Designing a minibinder for the molybdopterin synthase catalytic subunit

The target is the molybdopterin synthase catalytic subunit from Actinomycetota.

Target sequence: MSAVKRAAVVDEPLDAASHSALVEGPGLGAVVTFCGVVRNHDQDRHVVRLDYEAHPTAETVLRRLVEDCLTRHPADAVAVSHRYGSLTVGDPAFVVAVSSAHRREAFDCAEAIVEVVKTELPMWKHQTFGDGTSEWVASA

Starting binder sequence: MSPSEFILLIIAILLIAKKNGGNIDDAFSAIHRLMPKFMKEQKKKNGDKKKNEEIMSIFRKVMKEAYKIFTKQ

The predicted pose of the binder on its target:
């Protein structure tokens, strides 16, 4: 039975609670959920819009990153999604839910997934600022 | 390694995979693991945040175009 209940890169709103529900189960005493949301600020600049672009391989990469994290930081179940497309302030862009018998495993795995996705997932974001300027940056 | 040399490495990886009948998606996955390591080293060598963002933007375009070229039917 696969510990990876979901690993998706999608153009639809994300829900943190639904990810937590995907990883629940009897005997799993810990669920850790991380939700990365679009902020109104980046380095003292006012962000009004954020567009994510995903490389066509991004979902395949996400699944492999999660599986690699589970090898190094075992946990019982994982559900991960990253949204692409046009997002506004407050929209969830990235959700990770991890469950395990005990909290240390869930925290360790969730942290590893969040960090590796921020650095390795082939996503790019295009930020539009209040002054009308915009720029492309690497994911997260 | 310079950004130009890294682009050549990307193309070489994809050409070898295509010529040998390898899985192109696996080749892209390998490149995606290498790219953040390259960018980490690039940032150590060059503290100019704007220049590093331009390099990343070039890589974005290269990766998108390479996918179209190497997976075209």
């Amino acid at each position: 039975m696969s510990a990876v209940k979901r690993a998706a890169v999608v153009d639809e709103p994300l829900d943190a609670a639904s990810h937590s529900a995907l990883v629940e189960g009897p005997g799993l005493g810990a669920v850790v959920t991380f939700c990365g949301v679009v902020r109104n600020h980046d380095q003292d600049r006012h962000v009004v819009r954020l567009d994510y672009e995903a490389h066509p391989t991004a979902e395949t990469v996400l699944r492999r990153l999660v599986e690699d994290c589970l090898t190094r930081h075992p946990a019982d179940a994982v559900a991960v999604s990253h949204r692409y497309g046009s997002l506004t302030v407050g929209d969830p862009a990235f959700v990770v839910a991890v469950s395990s018998a005990h909290r240390r495993e869930a925290f360790d795995c969730a942290e590893a997934i969040v960090e590796v996705v921020k650095t390795e997932l082939p996503m790019w974001k295009h930020q539009t600022f209040g002054d009308g300027t915009s720029e492309w940056v690497a994911s997260a | 390694m310079s950004p130009s040399e890294f682009i050549l490495l990307i193309i070489a990886i994809l050409l070898i995979a295509k010529k040998n009948g390898g899985n192109i998606d696996d080749a892209f996955s390998a490149i995606h693991r290498l790219m953040p390591k390259f960018m980490k080293e690039q940032k150590k060598k060059n503290g100019d945040k704007k220049k590093n963002e331009e390099i990343m933007s070039i890589f974005r375009k290269v990766m998108k175009e390479a996918y179209k070229i190497f997976t075209k039917q």

Every structure here is computed, and every verdict on binding comes from a predicted interface rather than a measurement.

We begin with His32Phe, in the binder's second helix, and it is predicted to strengthen binding. The histidine lies against target His55, Val61 and Pro122 and forms a hydrogen bond with target Thr57. Phenylalanine gives up Thr57 and Val61, keeps the other neighbours and reaches target Trp124. A nonpolar ring probably suits this patch of proline and aromatic side chains better than a polar one. This becomes the working design.

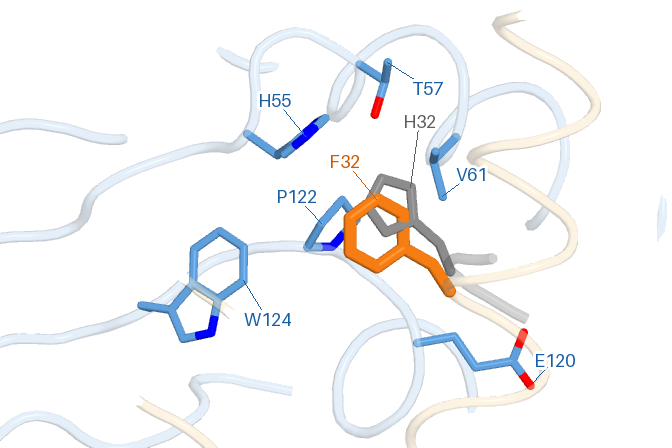
His32Phe is shown near target His55, Pro122 and Trp124, with the old side chain gray, the new one orange and target residues blue. Each close-up shows one of several predicted models, with close polar atoms joined by dashes; some don't hold up in repeat predictions, and the text doesn't count them.

Next come Asp26Pro and Phe28Ala in the second helix, with Lys64Arg in the third. The variant is a far poorer predicted binder, and we set it aside. It cannot be placed reliably on the target, so we can only reason from the old contacts. Binder Asp26 forms a salt bridge with target Arg64, Phe28 covers target His55 and Thr57, and Lys64 pairs with target Glu53. Losing a charge, losing a ring or straining the helix with proline could each contribute.

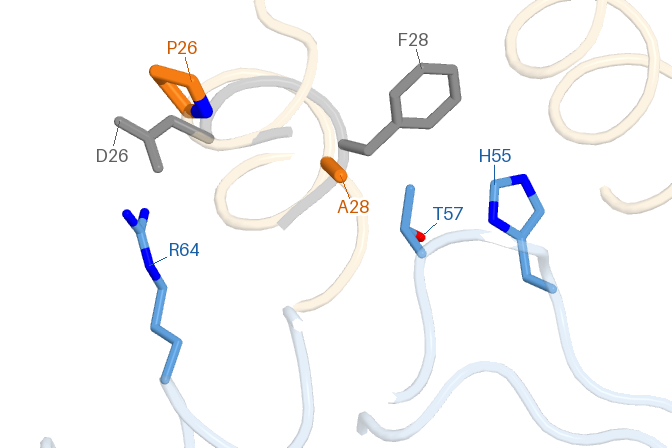
Phe28Ala and Asp26Pro are overlaid on the earlier pose, beside target His55, Thr57 and Arg64.

Combining Asp25Gly, Phe32Tyr and Arg33Lys in the second helix with Arg60Lys in the third is predicted to be strongly deleterious. The binding geometry becomes uncertain. In the working design, which we keep, Asp25 touches target Thr60, Arg33 pairs with target Asp68 and Glu120, and Arg60 pairs with target Glu53 while resting on Trp124 and Trp136. Glycine may loosen the helix, tyrosine adds a hydroxyl to a largely nonpolar patch, and lysine lacks arginine's flat end. We cannot separate these effects.

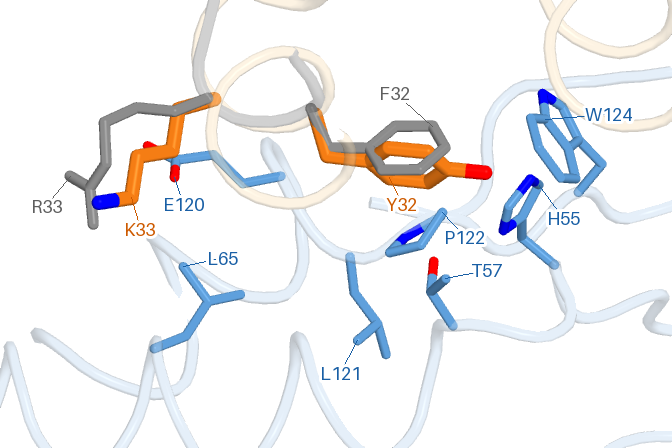
Phe32Tyr and Arg33Lys are overlaid on the earlier pose, near target His55, Glu120, Pro122 and Trp124.

Arg33Ile on its own is predicted to weaken binding greatly, and is not kept. No dependable complex emerges. Isoleucine cannot make the arginine's salt bridges to target Asp68 and Glu120, which suggests that the design relies on them at this stage.

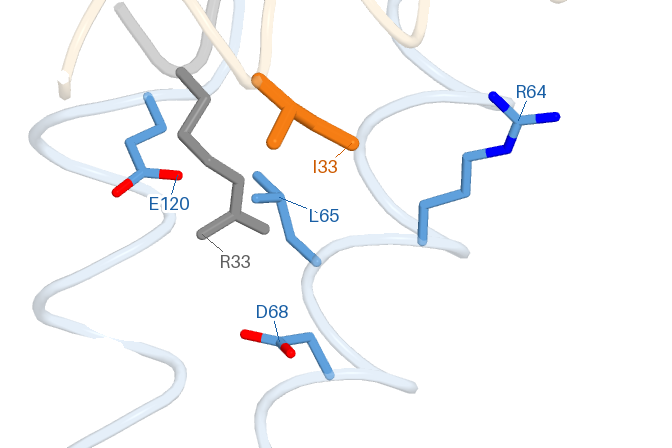
Arg33Ile is shown with target Arg64, Asp68 and Glu120.

Now take Asp26Asn with Arg60Gln. This is a much poorer predicted binder, again without a trustworthy placement, and the working design stands. Both replacements put a neutral amide where a charge was, removing the salt bridges to target Arg64 and Glu53 respectively. Glutamine would probably also cover the target's tryptophans less well than arginine. Either replacement, or both, may be responsible.

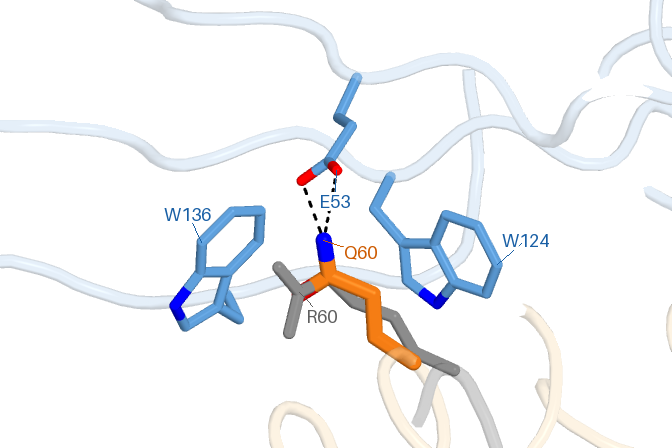
Arg60Gln is shown with target Glu53, Trp124 and Trp136.

Lys49Arg, Met56Thr and Ser57Asn, all in the third helix, are together predicted to be beneficial. Where the lysine only grazes target Glu135, arginine forms a salt bridge with it and a hydrogen bond to target Gln43, though it also nears the target's positive Arg45. Binder position 56 moves from target Trp124 and Ala138 to Trp136, Val137 and Ala138. Asn57 meets target Trp136, whereas the serine had no lasting partner, and binder Glu53 gains a hydrogen bond to that tryptophan's backbone. The helix seems to settle along this target strand, and we carry all three forward.

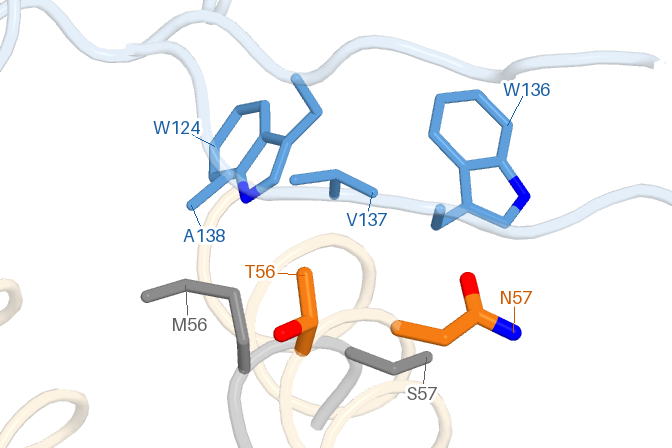
Met56Thr and Ser57Asn are shown with target Trp124, Trp136, Val137 and Ala138.

Trying Lys64Arg alone in the binder gives a change predicted to be neutral. Arginine keeps the salt bridge to target Glu53, while elsewhere binder Arg33 loses its bridge to target Glu120. Either positive side chain seems to serve, so this replacement is an unlikely cause of the earlier loss alongside Asp26Pro and Phe28Ala. We retain lysine.

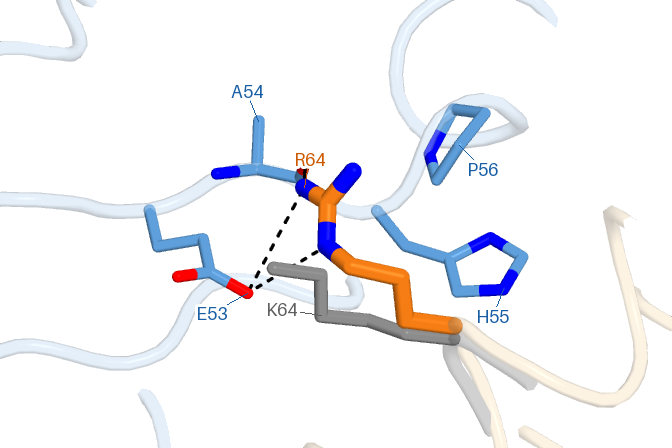
Lys64Arg is shown with target Glu53, Ala54, His55 and Pro56.

With Arg49Ala, predicted binding is about unchanged. Alanine loses the links to target Gln43 and Glu135, but also escapes the like charge of target Arg45. Perhaps these effects cancel, or perhaps they are all small. Arg49 stays, although the earlier gain now seems more likely to come from binder positions 56 and 57.

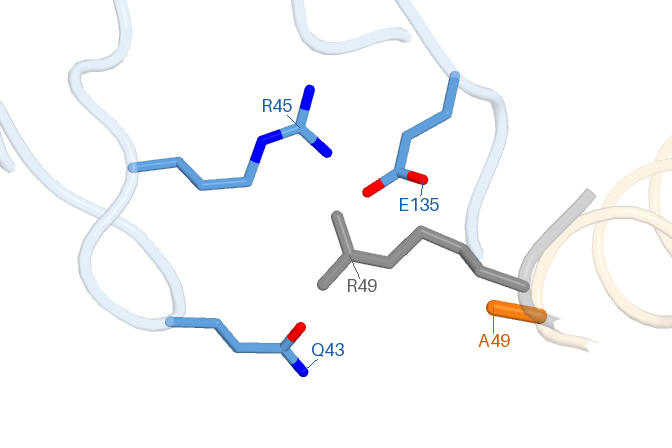
Arg49Ala is shown with target Gln43, Arg45 and Glu135.

The binder replacements Asp26Lys and Glu53Ser are jointly predicted to be neutral. Lysine gives up the salt bridge to target Arg64 and only brushes it. Serine, in the third helix, keeps the contact with target Glu135 and the hydrogen bond to the backbone of Trp136, and binder Met63 gains contact with target Trp124. The Asp26 bridge thus looks dispensable here, though a loss could be masking a gain. Neither replacement is adopted from this variant.

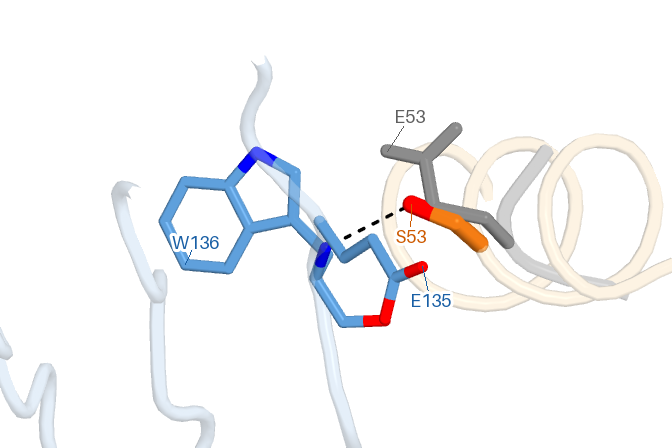
Glu53Ser is shown with target Glu135 and Trp136.

The variant with Phe28Leu, Arg49Glu and Asn57Pro is predicted to weaken binding sharply, and we discard it. Its position on the target is unresolved. Leucine removes the ring lying against target His55 and Thr57, and glutamate brings a negative charge toward target Glu135. Proline replaces a partner of target Trp136 and may distort the third helix. Each is a plausible cost, but none is isolated.

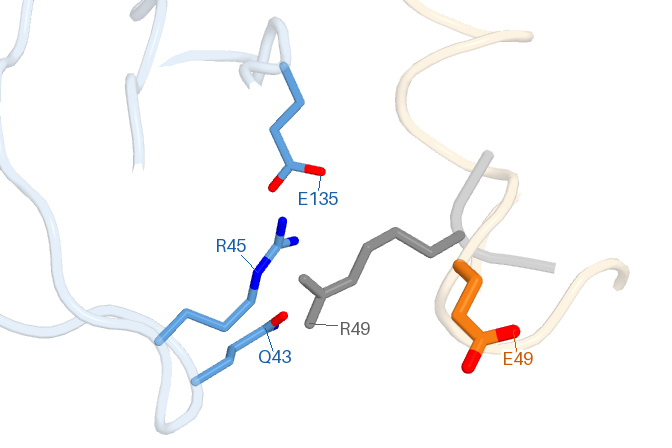
Arg49Glu is overlaid on the earlier pose, beside target Gln43, Arg45 and Glu135.

Pro36Lys in the second helix and Lys64Met in the third give a better predicted binder. The proline simply touches target Thr119, while lysine keeps that contact and adds a hydrogen bond to the backbone of target Lys118. Methionine trades the salt bridge with target Glu53 for close contact with Glu53, His55 and Trp124, and a flexible nonpolar chain plausibly suits those rings. Binder Phe32 also shifts from target His55 toward Glu120 and Leu121. Both replacements enter the working design, with the credit undivided.

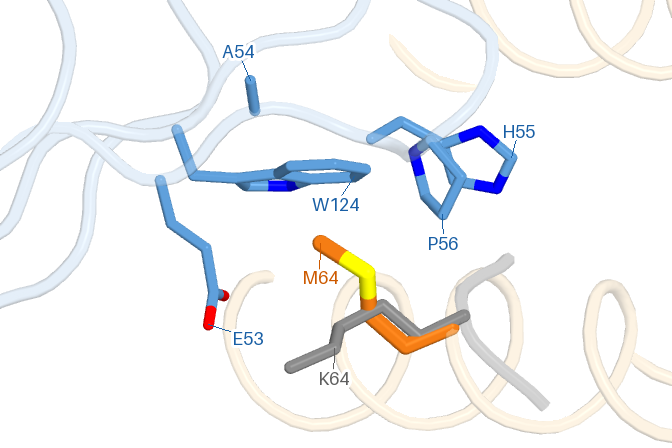
Lys64Met is shown with target Glu53, His55 and Trp124.

Binder Glu53Ser now returns alone, and is predicted to be beneficial. Serine still touches target Glu135 and bonds to the backbone of Trp136, although it loses the glutamate's broader contact with that tryptophan. No new contact explains the gain, but removing a negative charge beside Glu135 may help. Its earlier neutral showing could reflect either the accompanying Asp26Lys or the different background. We keep Ser53.

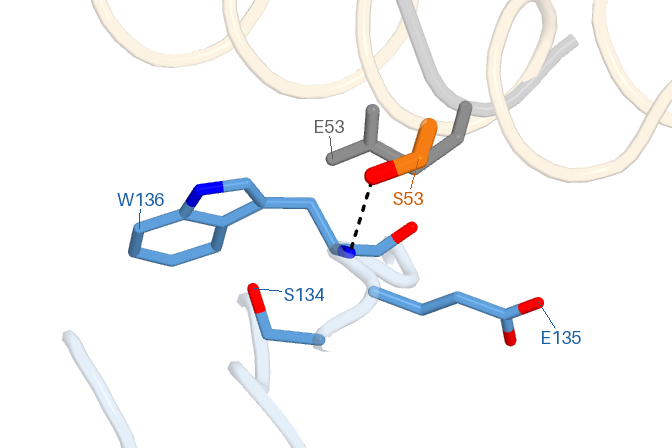
Glu53Ser is shown with target Ser134, Glu135 and Trp136.

Next, Arg33Ile and Met35Ser in the second helix join Ala66Gln and Thr71Val in the third. The set is predicted to strengthen binding, and all four are carried forward. By now binder Arg33 pairs with target Glu120 but sits near the like charge of target Arg64. Isoleucine keeps contact with Glu120 and sheds both the attraction and the repulsion. Ser35 gives up methionine's contacts with target Trp124 and Ala138, while binder Lys36 gains a hydrogen bond to the backbone of target Thr119. Binder positions 66 and 71 have no persistent target partner before or after.

Recall that Arg33Ile alone was predicted to be very costly. The interface may since have become less dependent on the arginine, or the accompanying replacements may compensate. We cannot say that isoleucine itself helps.

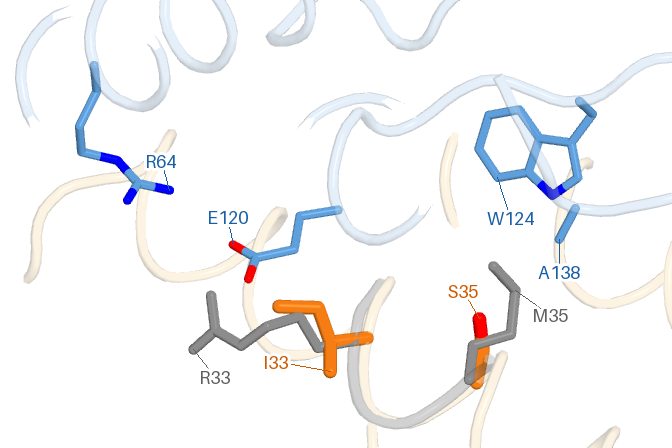
Arg33Ile and Met35Ser are shown with target Arg64, Glu120, Trp124 and Ala138.

Ile24Asp and Phe28Met in the second helix, with Thr56Arg in the third, make a far poorer predicted binder. No reliable arrangement is found, and the working design stays. Binder Ile24 only skims target Thr57, but Phe28 lies against both His55 and Thr57, and methionine lacks its flat face. Binder Thr56 sits close against target Trp136, Val137 and Ala138, where a long, charged arginine may not fit. The cause remains open.

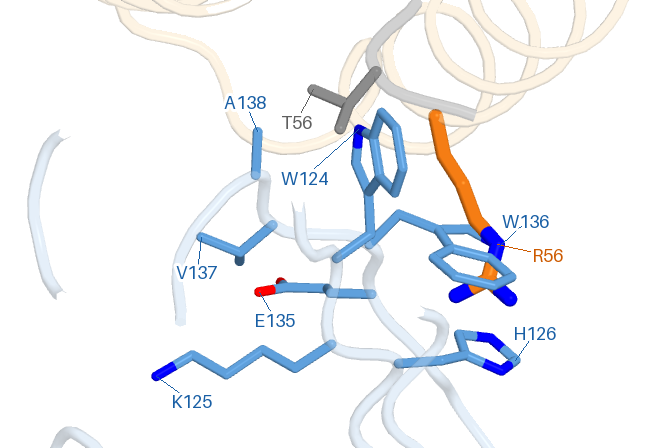
Thr56Arg is overlaid on the earlier pose, near target Trp124, Trp136, Val137 and Ala138.

Tyr67His, in the third helix, is predicted to be neutral. The smaller ring keeps contact with target His55 and Pro56 but no longer reaches Thr57, suggesting that this extra reach adds little. Tyrosine remains.

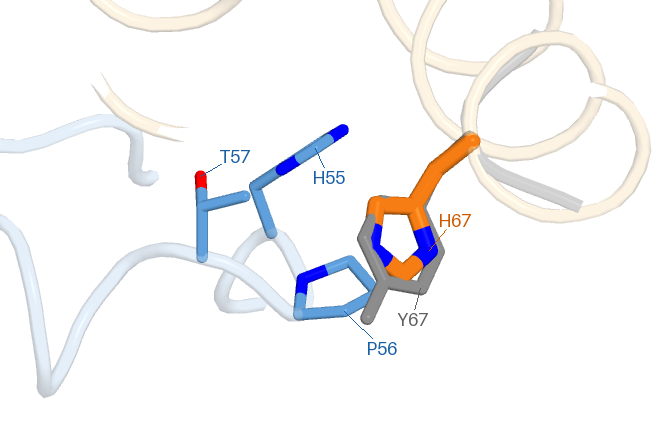
Tyr67His is shown with target His55, Pro56 and Thr57.

Taken together, Ile24Val, Lys36Gln, Asn57Gln and Arg60Gln are predicted to be strongly deleterious, and are not adopted. The complex cannot be modelled with confidence. Valine trims a marginal contact with target Thr57, while the glutamines disturb more. They replace Lys36, bonded to the backbone of target Lys118 and Thr119, Asn57, bonded to target Trp136, and Arg60, paired with target Glu53. Every variant that replaces binder Arg60 fares badly, but always with other changes, so its importance is an inference.

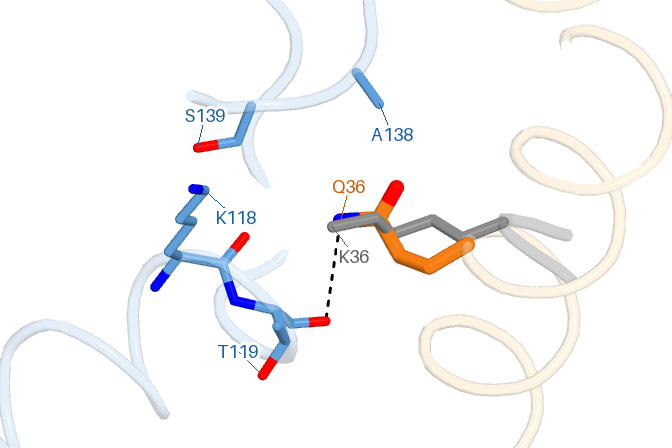
Lys36Gln is shown with target Lys118, Thr119, Ala138 and Ser139.

The best design overall is the working design reached by adding Arg33Ile, Met35Ser, Ala66Gln and Thr71Val. It also carries His32Phe, Pro36Lys, Lys49Arg, Glu53Ser, Met56Thr, Ser57Asn and Lys64Met. It is a far better predicted binder than the start, with a confidently modelled interface.

Final binder sequence: MSPSEFILLIIAILLIAKKNGGNIDDAFSAIFILSKKFMKEQKKKNGDRKKNSEITNIFRKVMMEQYKIFVKQ

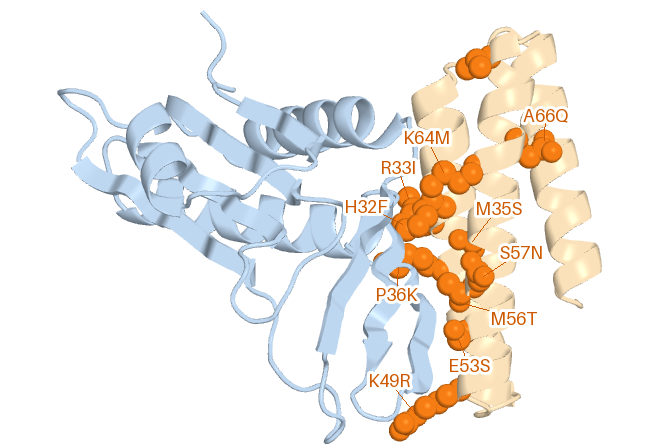
The final complex shows the target in pale blue, the binder in pale orange and side chains that differ from the start as orange spheres.

So what does this target want? The predictions favor nonpolar cover around its Pro122, Trp124 and His55, supplied by binder Phe32, Met63 and Met64. They favor small or medium polar side chains along the target strand from Glu135 to Ala138, namely binder Ser53, Thr56 and Asn57, and a lysine at binder position 36 that reaches the backbone of target Lys118 and Thr119. Phe32 and Ser53 have the clearest support, since each is beneficial in the predictions as a lone replacement.

The predictions also favor keeping binder Phe28 against target His55 and Thr57, and binder Arg60 between target Glu53 and the tryptophans, though neither is tested alone. Binder position 49 tolerates alanine, position 67 accepts a smaller ring, and the needs of position 33 depend on context. What they disfavor is an acid at binder position 53, beside target Glu135, and, less certainly, a long charged side chain at 56 or new prolines within the contacting helices.